# Antibody Fv variants against an HPF/RaiA family ribosome-associated protein

The binder, an antibody Fv, covers a patch of loops and helices on an HPF/RaiA family ribosome-associated protein from Sphingobacteriaceae. Charged and polar side chains lie there beside small hydrophobic ones. None of the binders described here has been made or assayed; their structures and binding effects are predictions.

Target sequence: MKIITLHSPIHIHELFNILQHKLNALFQERRQVDINFTISGHNDVIEISQHDLYDGVLFKLEIVGQELHITRNEHYVDDVNSLTVESILNDLFADVAGKRGTDLVQEG

Starting design: VH: QVQLVQSGAEVKKPGASVKVSCKAFGYTFTSYGIHWVRQAPGQGLEWVGWISRSLGVTNYAQKFQGRVTMTRDTSISTAYMELSRLRSDDTAVYYCARVNPKTEALDIWGQGTMVTVSS VL: DIQMTQSPSSVSASVGDRVTIACRASESVLNLVNWYQQRPGKAPQLLIYAASKLASGVPSRFSGSGSGTDFTLTINSLQPEDFATYYCQQYWDSPWTFGGGTKLEIK

The predicted pose of the binder on its target:
């Protein structure tokens, strides 16, 4: 689990909108293959999945108080596509942290 | 019978352009991206670039940047590669191939299109 | 660009022999290496993906191994139809790059 401490409020809907517009295009720029991930939102939870290739949810994102929590599926830690999505999330959240917060905390 | 069928051989003069077509049969065209790979006579394989299935994201090898355009027409299951400002070292067989998202490999290739550039 | 260096450039072997072809990447590509077979006058065909996994319909005498920078393709019990040129290819980073090829000749 990765935790980002936010200096100012951000709504989960803003993150959902970013992911819906950018995740799959960024993935295809980095991986020259046609994999499209499903991004689903429910209340304060975003889930990233691809059920044709992976069992269950690959990443879960949620805001708890002033913290953005990112949980990866530990079954796929060596999968190149899961690693690529994680890299994209890290890059997108580095931009968010640069605008909204600077404290990055990772919990095991 | 999954296959990719390419347009016929082309002979061009230096400075001209060529547009090669690649038509898909026997599979859902919009489920697979298309890569282009060339092979000069007696030489190895060289990646030119690719176009993604529905989003149309393209990525080209740097040496072709500014001279190559990859497009698709999903209504007729056809991909295109256009190479401009041709020179003699562009003489090659140009292959299209689909990328399989499960293997991330080029699992079906077209028969190739010979493009000859000579003065 | 990631360079893929194949060796040997050609090999001559007899039916029934075991042949090993090497491929080295200029930087780590994890296990993201495919192998293709190209018979004279034909388009390439996929043999191996993800360094070690057989493509559909490929005979079990073909195998691949390696990770990081060093990869091998092995043909056990060489058959006459295996006369071809073999290419490794990395797909870790753009541009996708191929090895220079290894021509297998049956003596």
């Amino acid at each position: 689990m990765k935790i980002i401490t936010l200096h100012s409020p951000i709504h989960i809907h803003e993150l959902f909108n970013i992911l819906q517009h950018k995740l799959n295009a960024l993935f295809q720029e980095r991986r020259q293959v046609d994999i499209n991930f499903t991004i689903s939102g429910h209340n304060d939870v975003i889930e990233i999945s691809q059920h044709d290739l992976y069992d269950g949810v690959l990443f879960k994102l949620e805001i708890v108080g002033q913290e953005l929590h990112i949980t990866r599926n530990e079954h796929y830690v060596d999968d190149v596509n899961s690693l690529t999505v994680e890299s994209i999330l890290n890059d997108l959240f580095a931009d968010v942290a640069g605008k909204r917060g600077t404290d990055l905390v990772q919990e095991g | 019978q999954v296959q990719l069928v390419q347009s016929g051989a082309e002979v061009k003069k230096p400075g001209a352009s060529v547009k090669v077509s690649c038509k898909a049969f026997g599979y859902t065209f919009t489920s697979y991206g298309i890569h282009w790979v060339r092979q000069a006579p007696g030489q190895g394989l060289e990646w030119v670039g690719w176009i993604s299935r529905s989003l149309g994201v393209t990525n080209y090898a740097q040496k072709f940047q500014g001279r190559v355009t990859m497009t698709r027409d999903t209504s007729i299951s056809t991909a295109y590669m256009e190479l401009s400002r041709l020179r003699s070292d562009d003489t090659a067989v140009y292959y299209c191939a689909r990328v399989n998202p499960k293997t991330e490999a080029l699992d079906i290739w077209g028969q190739g299109t010979m493009v000859t550039v000579s003065s | 660009d990631i360079q893929m260096t194949q060796s040997p450039s050609s090999v001559s072997a007899s039916v029934g022999d075991r042949v090993t072809i090497a491929c080295r990447a200029s930087e780590s590509v994890l296990n993201l290496v495919n192998w293709y077979q190209q018979r004279p006058g034909k388009a390439p065909q996929l043999l191996i993906y993800a360094a070690s996994k057989l493509a559909s319909g490929v005979p079990s005498r073909f195998s691949g191994s390696g990770s990081g920078t060093d990869f091998t393709l092995t043909i056990n019990s060489l058959q006459p139809e295996d006369f071809a040129t073999y290419y490794c290819q990395q797909y870790w980073d753009s541009p996708w790059t191929f090895g220079g090829g290894t021509k297998l000749e049956i003596k």

Numbering is sequential along each chain. Binder residues are marked heavy or light, and all others belong to the target. Initially the heavy chain lies mainly along target Gln28 to Asp34, while the light chain meets Arg31 to Val33 and Val80. Each design is built on, and compared with, the best so far, called the working design.

## Heavy K102Y/E104M

The modeled complex suggests that heavy K102Y/E104M greatly loosens binding. In the working design, heavy Lys102 of CDR-H3 rests against target Leu53, and heavy Glu104 forms a salt bridge with Arg31, touches Val33 and hydrogen-bonds to Asn81. Both charges give way to bulky neutral groups, but the variant cannot be placed reliably, and the two effects cannot be separated.

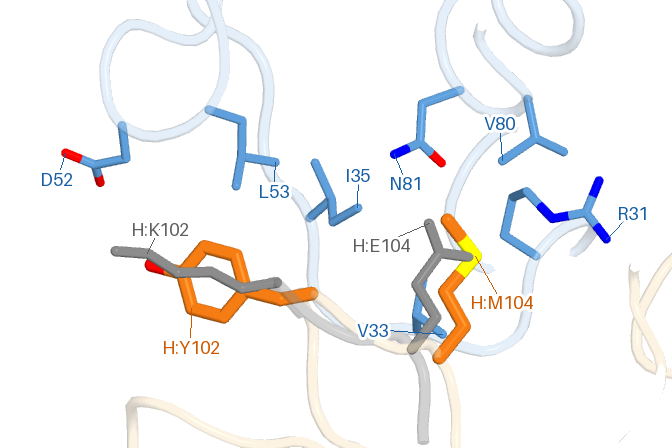
Heavy K102Y/E104M near target Arg31, Val33, Leu53 and Asn81, with old side chains gray, new ones orange and target residues blue. The close-ups each come from a single predicted structure, whose polar contacts are dashed; some don't hold up in repeat predictions, and the text doesn't count them.

## Light W92Q

Benchmarked against the working design, light W92Q ranks lower for predicted binding. Light Trp92 of CDR-L3 lies against target Val80. The variant's pose is uncertain, but a polar glutamine probably covers this hydrophobic spot less well than an indole ring.

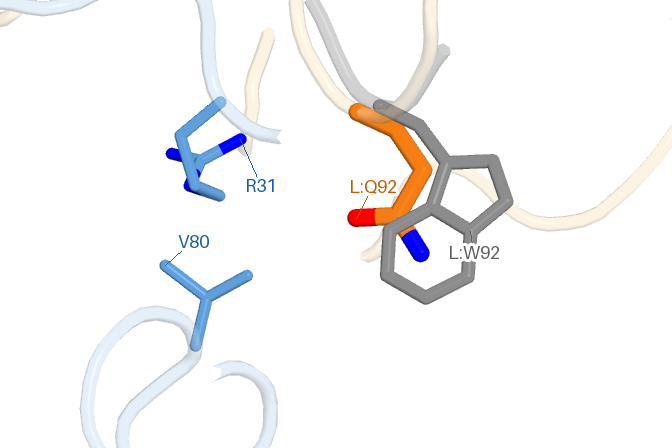
Light W92Q beside target Arg31 and Val80.

## Heavy E104I

The binder with heavy E104I is predicted to underperform the working design by a wide margin. Isoleucine cannot reproduce the glutamate's polar bonds to target Arg31 and Asn81, and no dependable pose emerges. A branched hydrophobic group may also crowd these polar neighbors, so the missing bonds need not be the cause.

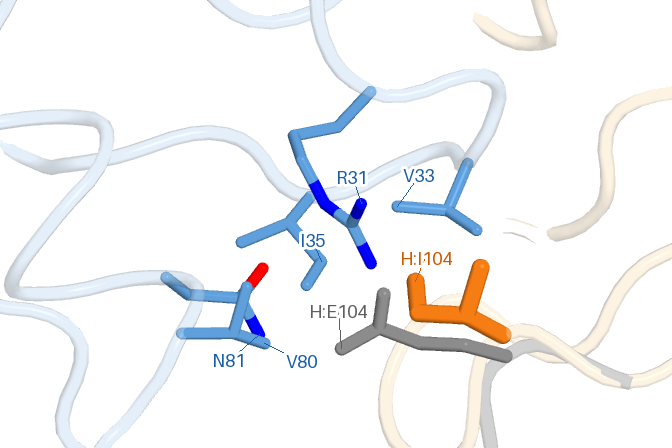
Heavy E104I, laid onto the earlier pose, near target Arg31, Val33 and Asn81.

## Heavy S52G/light S94I

What heavy S52G/light S94I produces is much weaker predicted binding. Heavy Ser52 of CDR-H2 hydrogen-bonds to target Gln28, and light Ser94 of CDR-L3 grazes Gln32. The pair removes a bonding hydroxyl and adds bulk beside a polar residue. Either could matter, and the complex is too uncertain to show which.

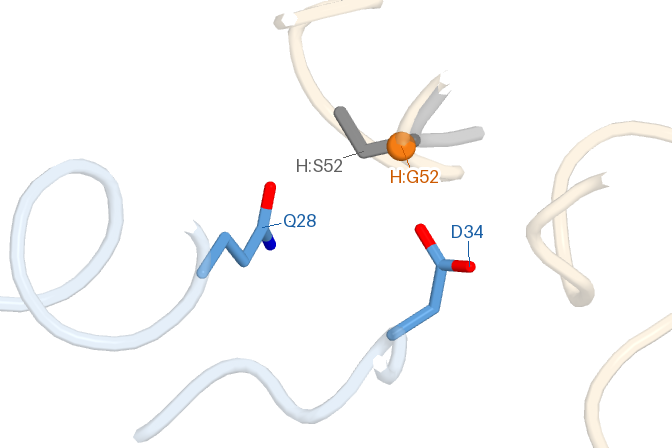
Heavy S52G, laid onto the earlier pose, near target Gln28 and Asp34.

## Heavy V99H

For heavy V99H, the computed result is a large loss of binding relative to the working design. Heavy Val99 of CDR-H3 makes a hydrophobic contact with target Val33. Histidine, which yields no credible pose, is presumably too large or too polar for that space.

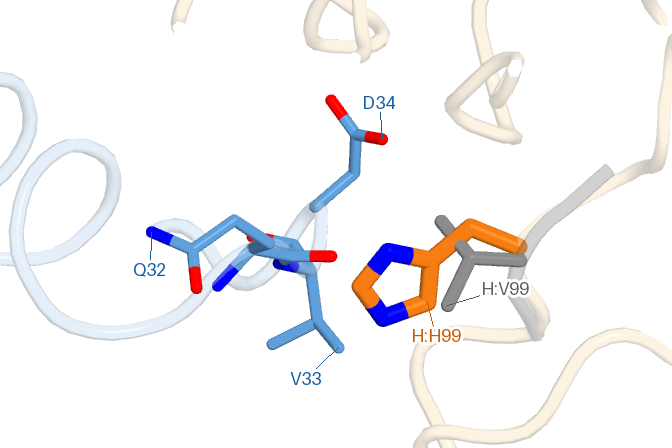
Heavy V99H, laid onto the earlier pose, near target Gln32, Val33 and Asp34.

## Light L32H

Modeling suggests that light L32H sharply loosens binding. Light Leu32 of CDR-L1 sits against target Val80, whereas the variant finds no settled position. An aliphatic side chain probably fits against the valine better than a flat ring does.

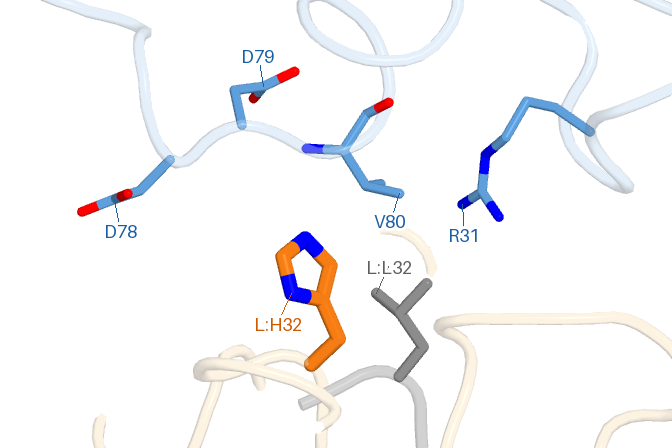
Light L32H near target Arg31, Asp78, Asp79 and Val80.

## Heavy E104G

Measured against the working design by prediction alone, heavy E104G ranks higher for binding and is carried forward. Glycine gives up the salt bridge and the contacts with target Val33 and Asn81, and only brushes Arg31. The binder shifts, and heavy Arg53 and Ser54 gain hydrogen bonds to target Asp34. Meanwhile, heavy Gly33, Ser52 and Leu55 lose their respective contacts with target Asp34, Gln28 and Asn24.

Since isoleucine fares badly here, as does methionine in a pair, the benefit plausibly comes from extra room or backbone freedom rather than from removing the charge.

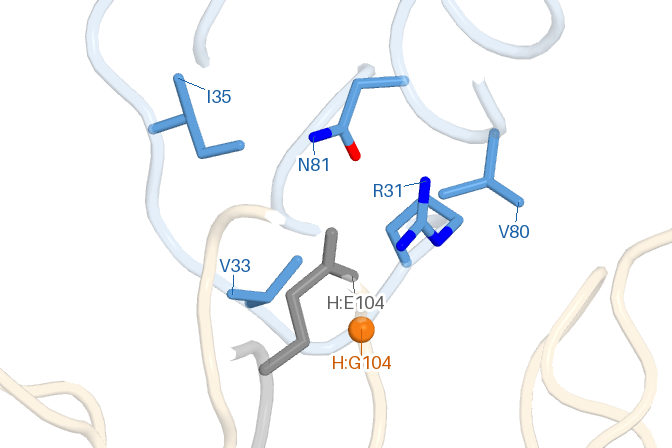
Heavy E104G near target Arg31, Val33 and Asn81.

## Light D93G

The binder with light D93G is expected to outbind the working design, and replaces it. This CDR-L3 position only skims target Arg30, before and after. Heavy Asn59 loses its packing against target Gln32, and light Tyr91 its backbone hydrogen bond to Arg31. These contacts do not explain the gain.

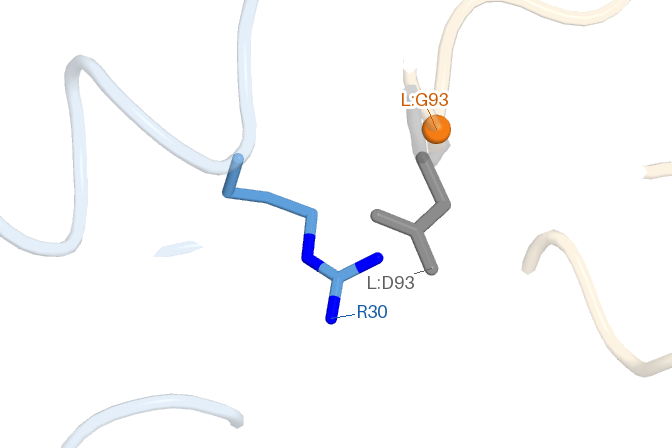
Light D93G beside target Arg30.

## Heavy W50H

What heavy W50H produces is far weaker modeled binding. Heavy Trp50 of CDR-H2 hydrogen-bonds to target Gln32 and lies across Gln32, Val33 and Asp34. The variant has no reliable pose; the smaller histidine ring probably cannot span this stretch of loop.

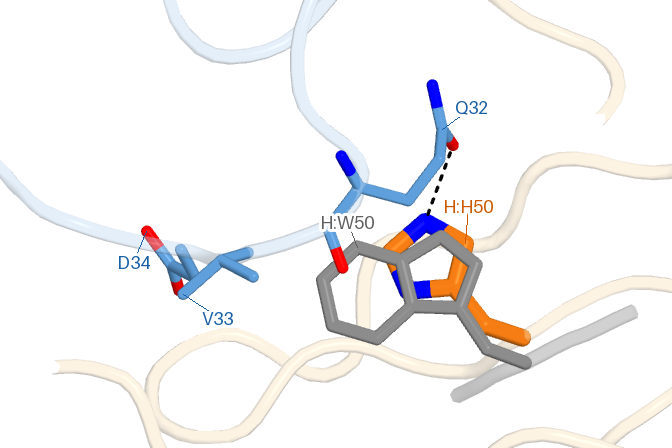
Heavy W50H near target Gln32, Val33 and Asp34.

## Light Y91L

For light Y91L, the predicted result is a steep loss of binding. Light Tyr91 of CDR-L3 presses against target Arg31 and Val80. Leucine trades this packing for a backbone hydrogen bond to Arg31, and light Lys53 gains a salt bridge with target Asp78. The new polar contacts apparently cannot make up for the aromatic surface.

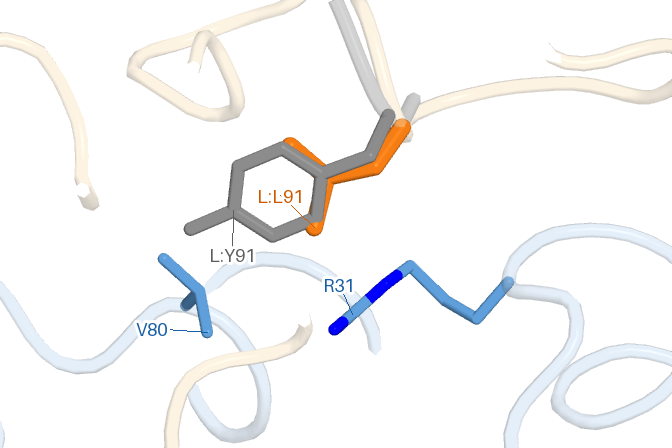
Light Y91L beside target Arg31 and Val80.

## Light L32F

The model suggests that light L32F greatly loosens binding. Light Leu32 now contacts both target Arg31 and Val80, and phenylalanine leaves the pose undetermined. With a polar and a nonpolar ring both disfavored, shape seems to matter here beyond hydrophobicity.

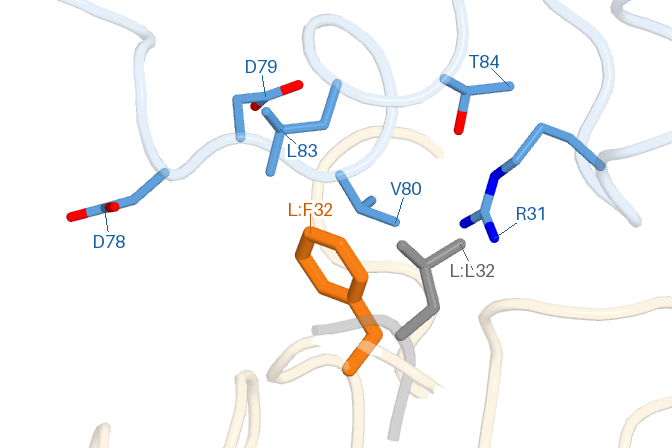
Light L32F near target Arg31, Val80, Leu83 and Thr84.

## Light L30F/K53F

Set against the working design, light L30F/K53F ranks far lower for predicted binding. Light Leu30 of CDR-L1 and light Lys53 of CDR-L2 just reach target Leu83 and Asp78, respectively. The pair adds rings at the rim and removes a positive charge near an acid. No trustworthy pose results, and neither edit can be singled out.

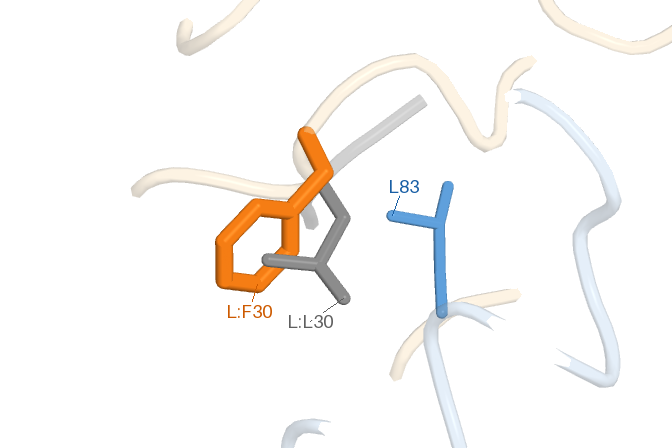
Light L30F beside target Leu83.

## Heavy P101S/light S94T

The binder with heavy P101S/light S94T is predicted to fall far short of the working design. In CDR-H3, heavy Ser101 keeps the proline's contact with target Ile35 and its backbone bond to Asn81, and adds a hydrogen bond to the Asp34 backbone. Light Thr94 bonds to target Gln32, which the serine only grazed.

However, heavy Ser52 loses its packing against target Asp34, and heavy Arg53 loses its salt bridge and its bond to that residue's backbone. These losses, or a less rigid loop without proline, may outweigh the new bonds, though neither edit is isolated.

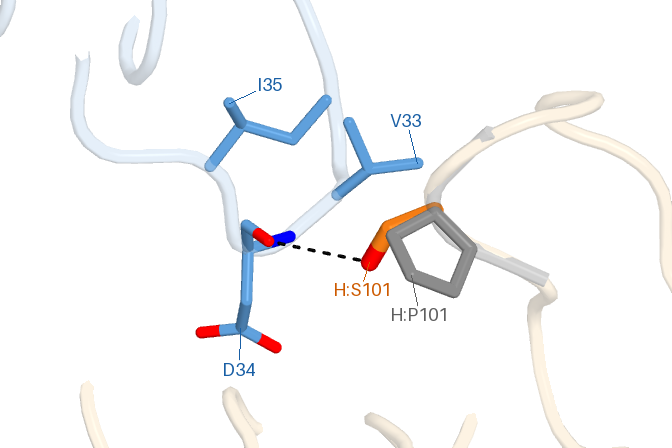
Heavy P101S near target Val33, Asp34 and Ile35.

## Heavy R53G/light S94A

What heavy R53G/light S94A produces is tighter predicted binding, and both edits enter the working design. Heavy Arg53 of CDR-H2 engages target Asp34 through packing, hydrogen bonds and a salt bridge; glycine keeps only the bond from its own backbone. Light Ala94 still grazes target Gln32, but no longer Arg30.

Elsewhere, heavy Gly33 and light Trp92 gain backbone bonds to target Asp34 and Arg30, respectively, and light Lys53 pairs with Asp78, while heavy Trp47, Trp50 and Ser52 lose some packing. Smaller side chains may let the loops settle differently, but the credit belongs to the pair.

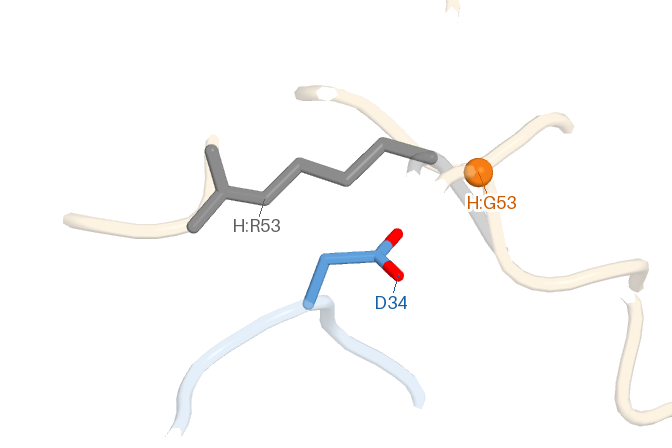
Heavy R53G beside target Asp34.

## Heavy H35Y/light G93W

For heavy H35Y/light G93W, the computed result is a large loss of binding. Heavy His35 of CDR-H1 hydrogen-bonds to the backbone of target Gln32, a residue that tyrosine hardly reaches. Light Trp93 leans on target Arg30, which glycine only skimmed. The binder shifts, gaining CDR-H2 contacts with target Gln28 and losing CDR-H3 contacts with Asn81 and Tyr54. Added bulk at either position could be responsible.

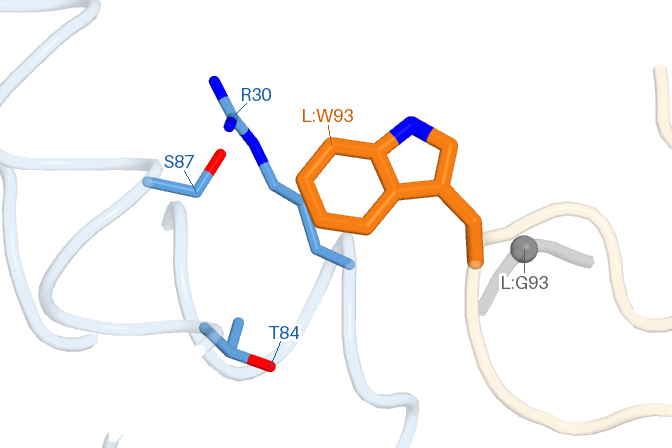
Light G93W near target Arg30, Thr84 and Ser87.

## Light N31S

The modeled complex suggests that light N31S severely loosens binding. Light Asn31 of CDR-L1 hydrogen-bonds to the backbone of target Asp78, whereas serine, probably too short, makes no lasting contact. Light Tyr91 also loses its packing against target Val80, and light Trp92 its backbone bond to Arg30.

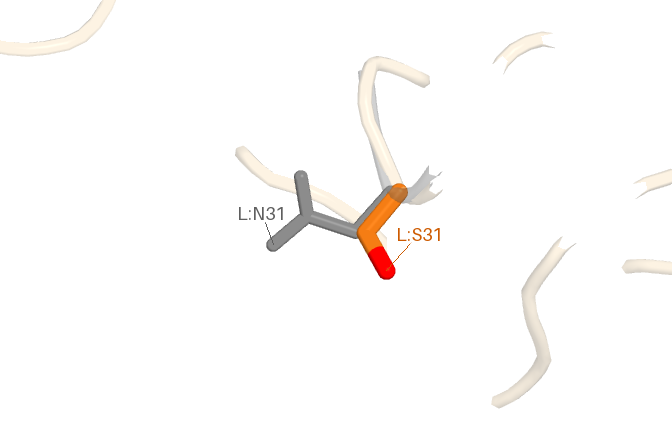
Light N31S, with the old binder laid onto the new pose and no target residue near enough to draw.

## Light A50K

Benchmarked against the working design, light A50K ranks about equally for predicted binding and is not retained. Light Ala50 of CDR-L2 brushes target Val80, while lysine holds no consistent contact. The binder shifts, gaining heavy-chain contacts with target Gln28 and losing some with Asp34, Asn81 and Tyr54. These changes may roughly cancel.

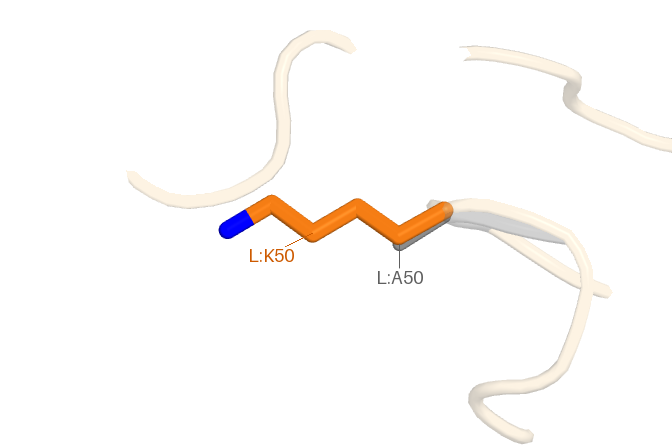
Light A50K, with the old binder laid onto the new pose and no target residue near enough to draw.

## Final design and interface preferences

The best design carries heavy R53G/E104G and light D93G/S94A, and ranks far above the start for predicted binding, with a confidently modeled interface.

Final design: VH: QVQLVQSGAEVKKPGASVKVSCKAFGYTFTSYGIHWVRQAPGQGLEWVGWISGSLGVTNYAQKFQGRVTMTRDTSISTAYMELSRLRSDDTAVYYCARVNPKTGALDIWGQGTMVTVSS VL: DIQMTQSPSSVSASVGDRVTIACRASESVLNLVNWYQQRPGKAPQLLIYAASKLASGVPSRFSGSGSGTDFTLTINSLQPEDFATYYCQQYWGAPWTFGGGTKLEIK

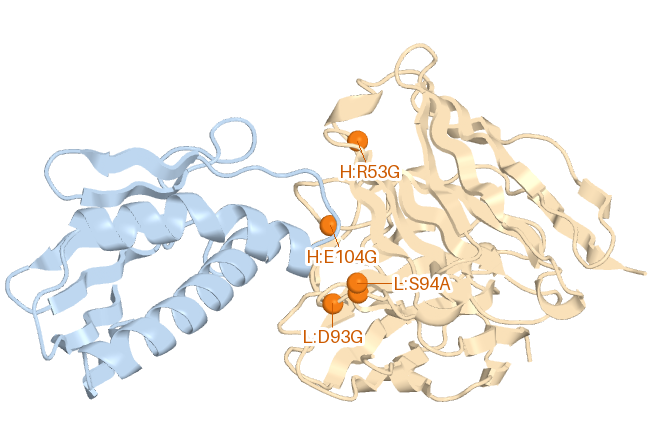
The final complex, with the target pale blue, the binder pale orange and side chains that differ from the start as orange spheres.

The predictions favor well-fitted packing on two target segments. Heavy Trp50, heavy Val99 and light Trp96 cover target Gln32 and Val33, light Leu32 and Tyr91 span target Arg31 and Val80, and light Trp92 covers Arg30, Thr84 and Ser87. Large aromatics are preferred at heavy 50 and light 91 and 92, and aliphatic side chains at heavy 99 and light 32.

Polar contacts surround this core. Heavy His35 and light Asn31 supply side chains that reach the target backbone, heavy Gly33, Gly53 and Ser54 bond to target Asp34, and light Lys53 pairs with Asp78. The backbone of heavy Pro101 and Lys102 holds target Asn81.

The predictions also favor glycine at heavy 104 and light 93 and, as a pair, glycine at heavy 53 with alanine at light 94. They disfavor hydrophobic bulk at heavy 104, rings at the aliphatic sites, smaller replacements for the aromatics and a shorter side chain at light 31. An extra hydrogen bond or salt bridge does not by itself signal better predicted binding.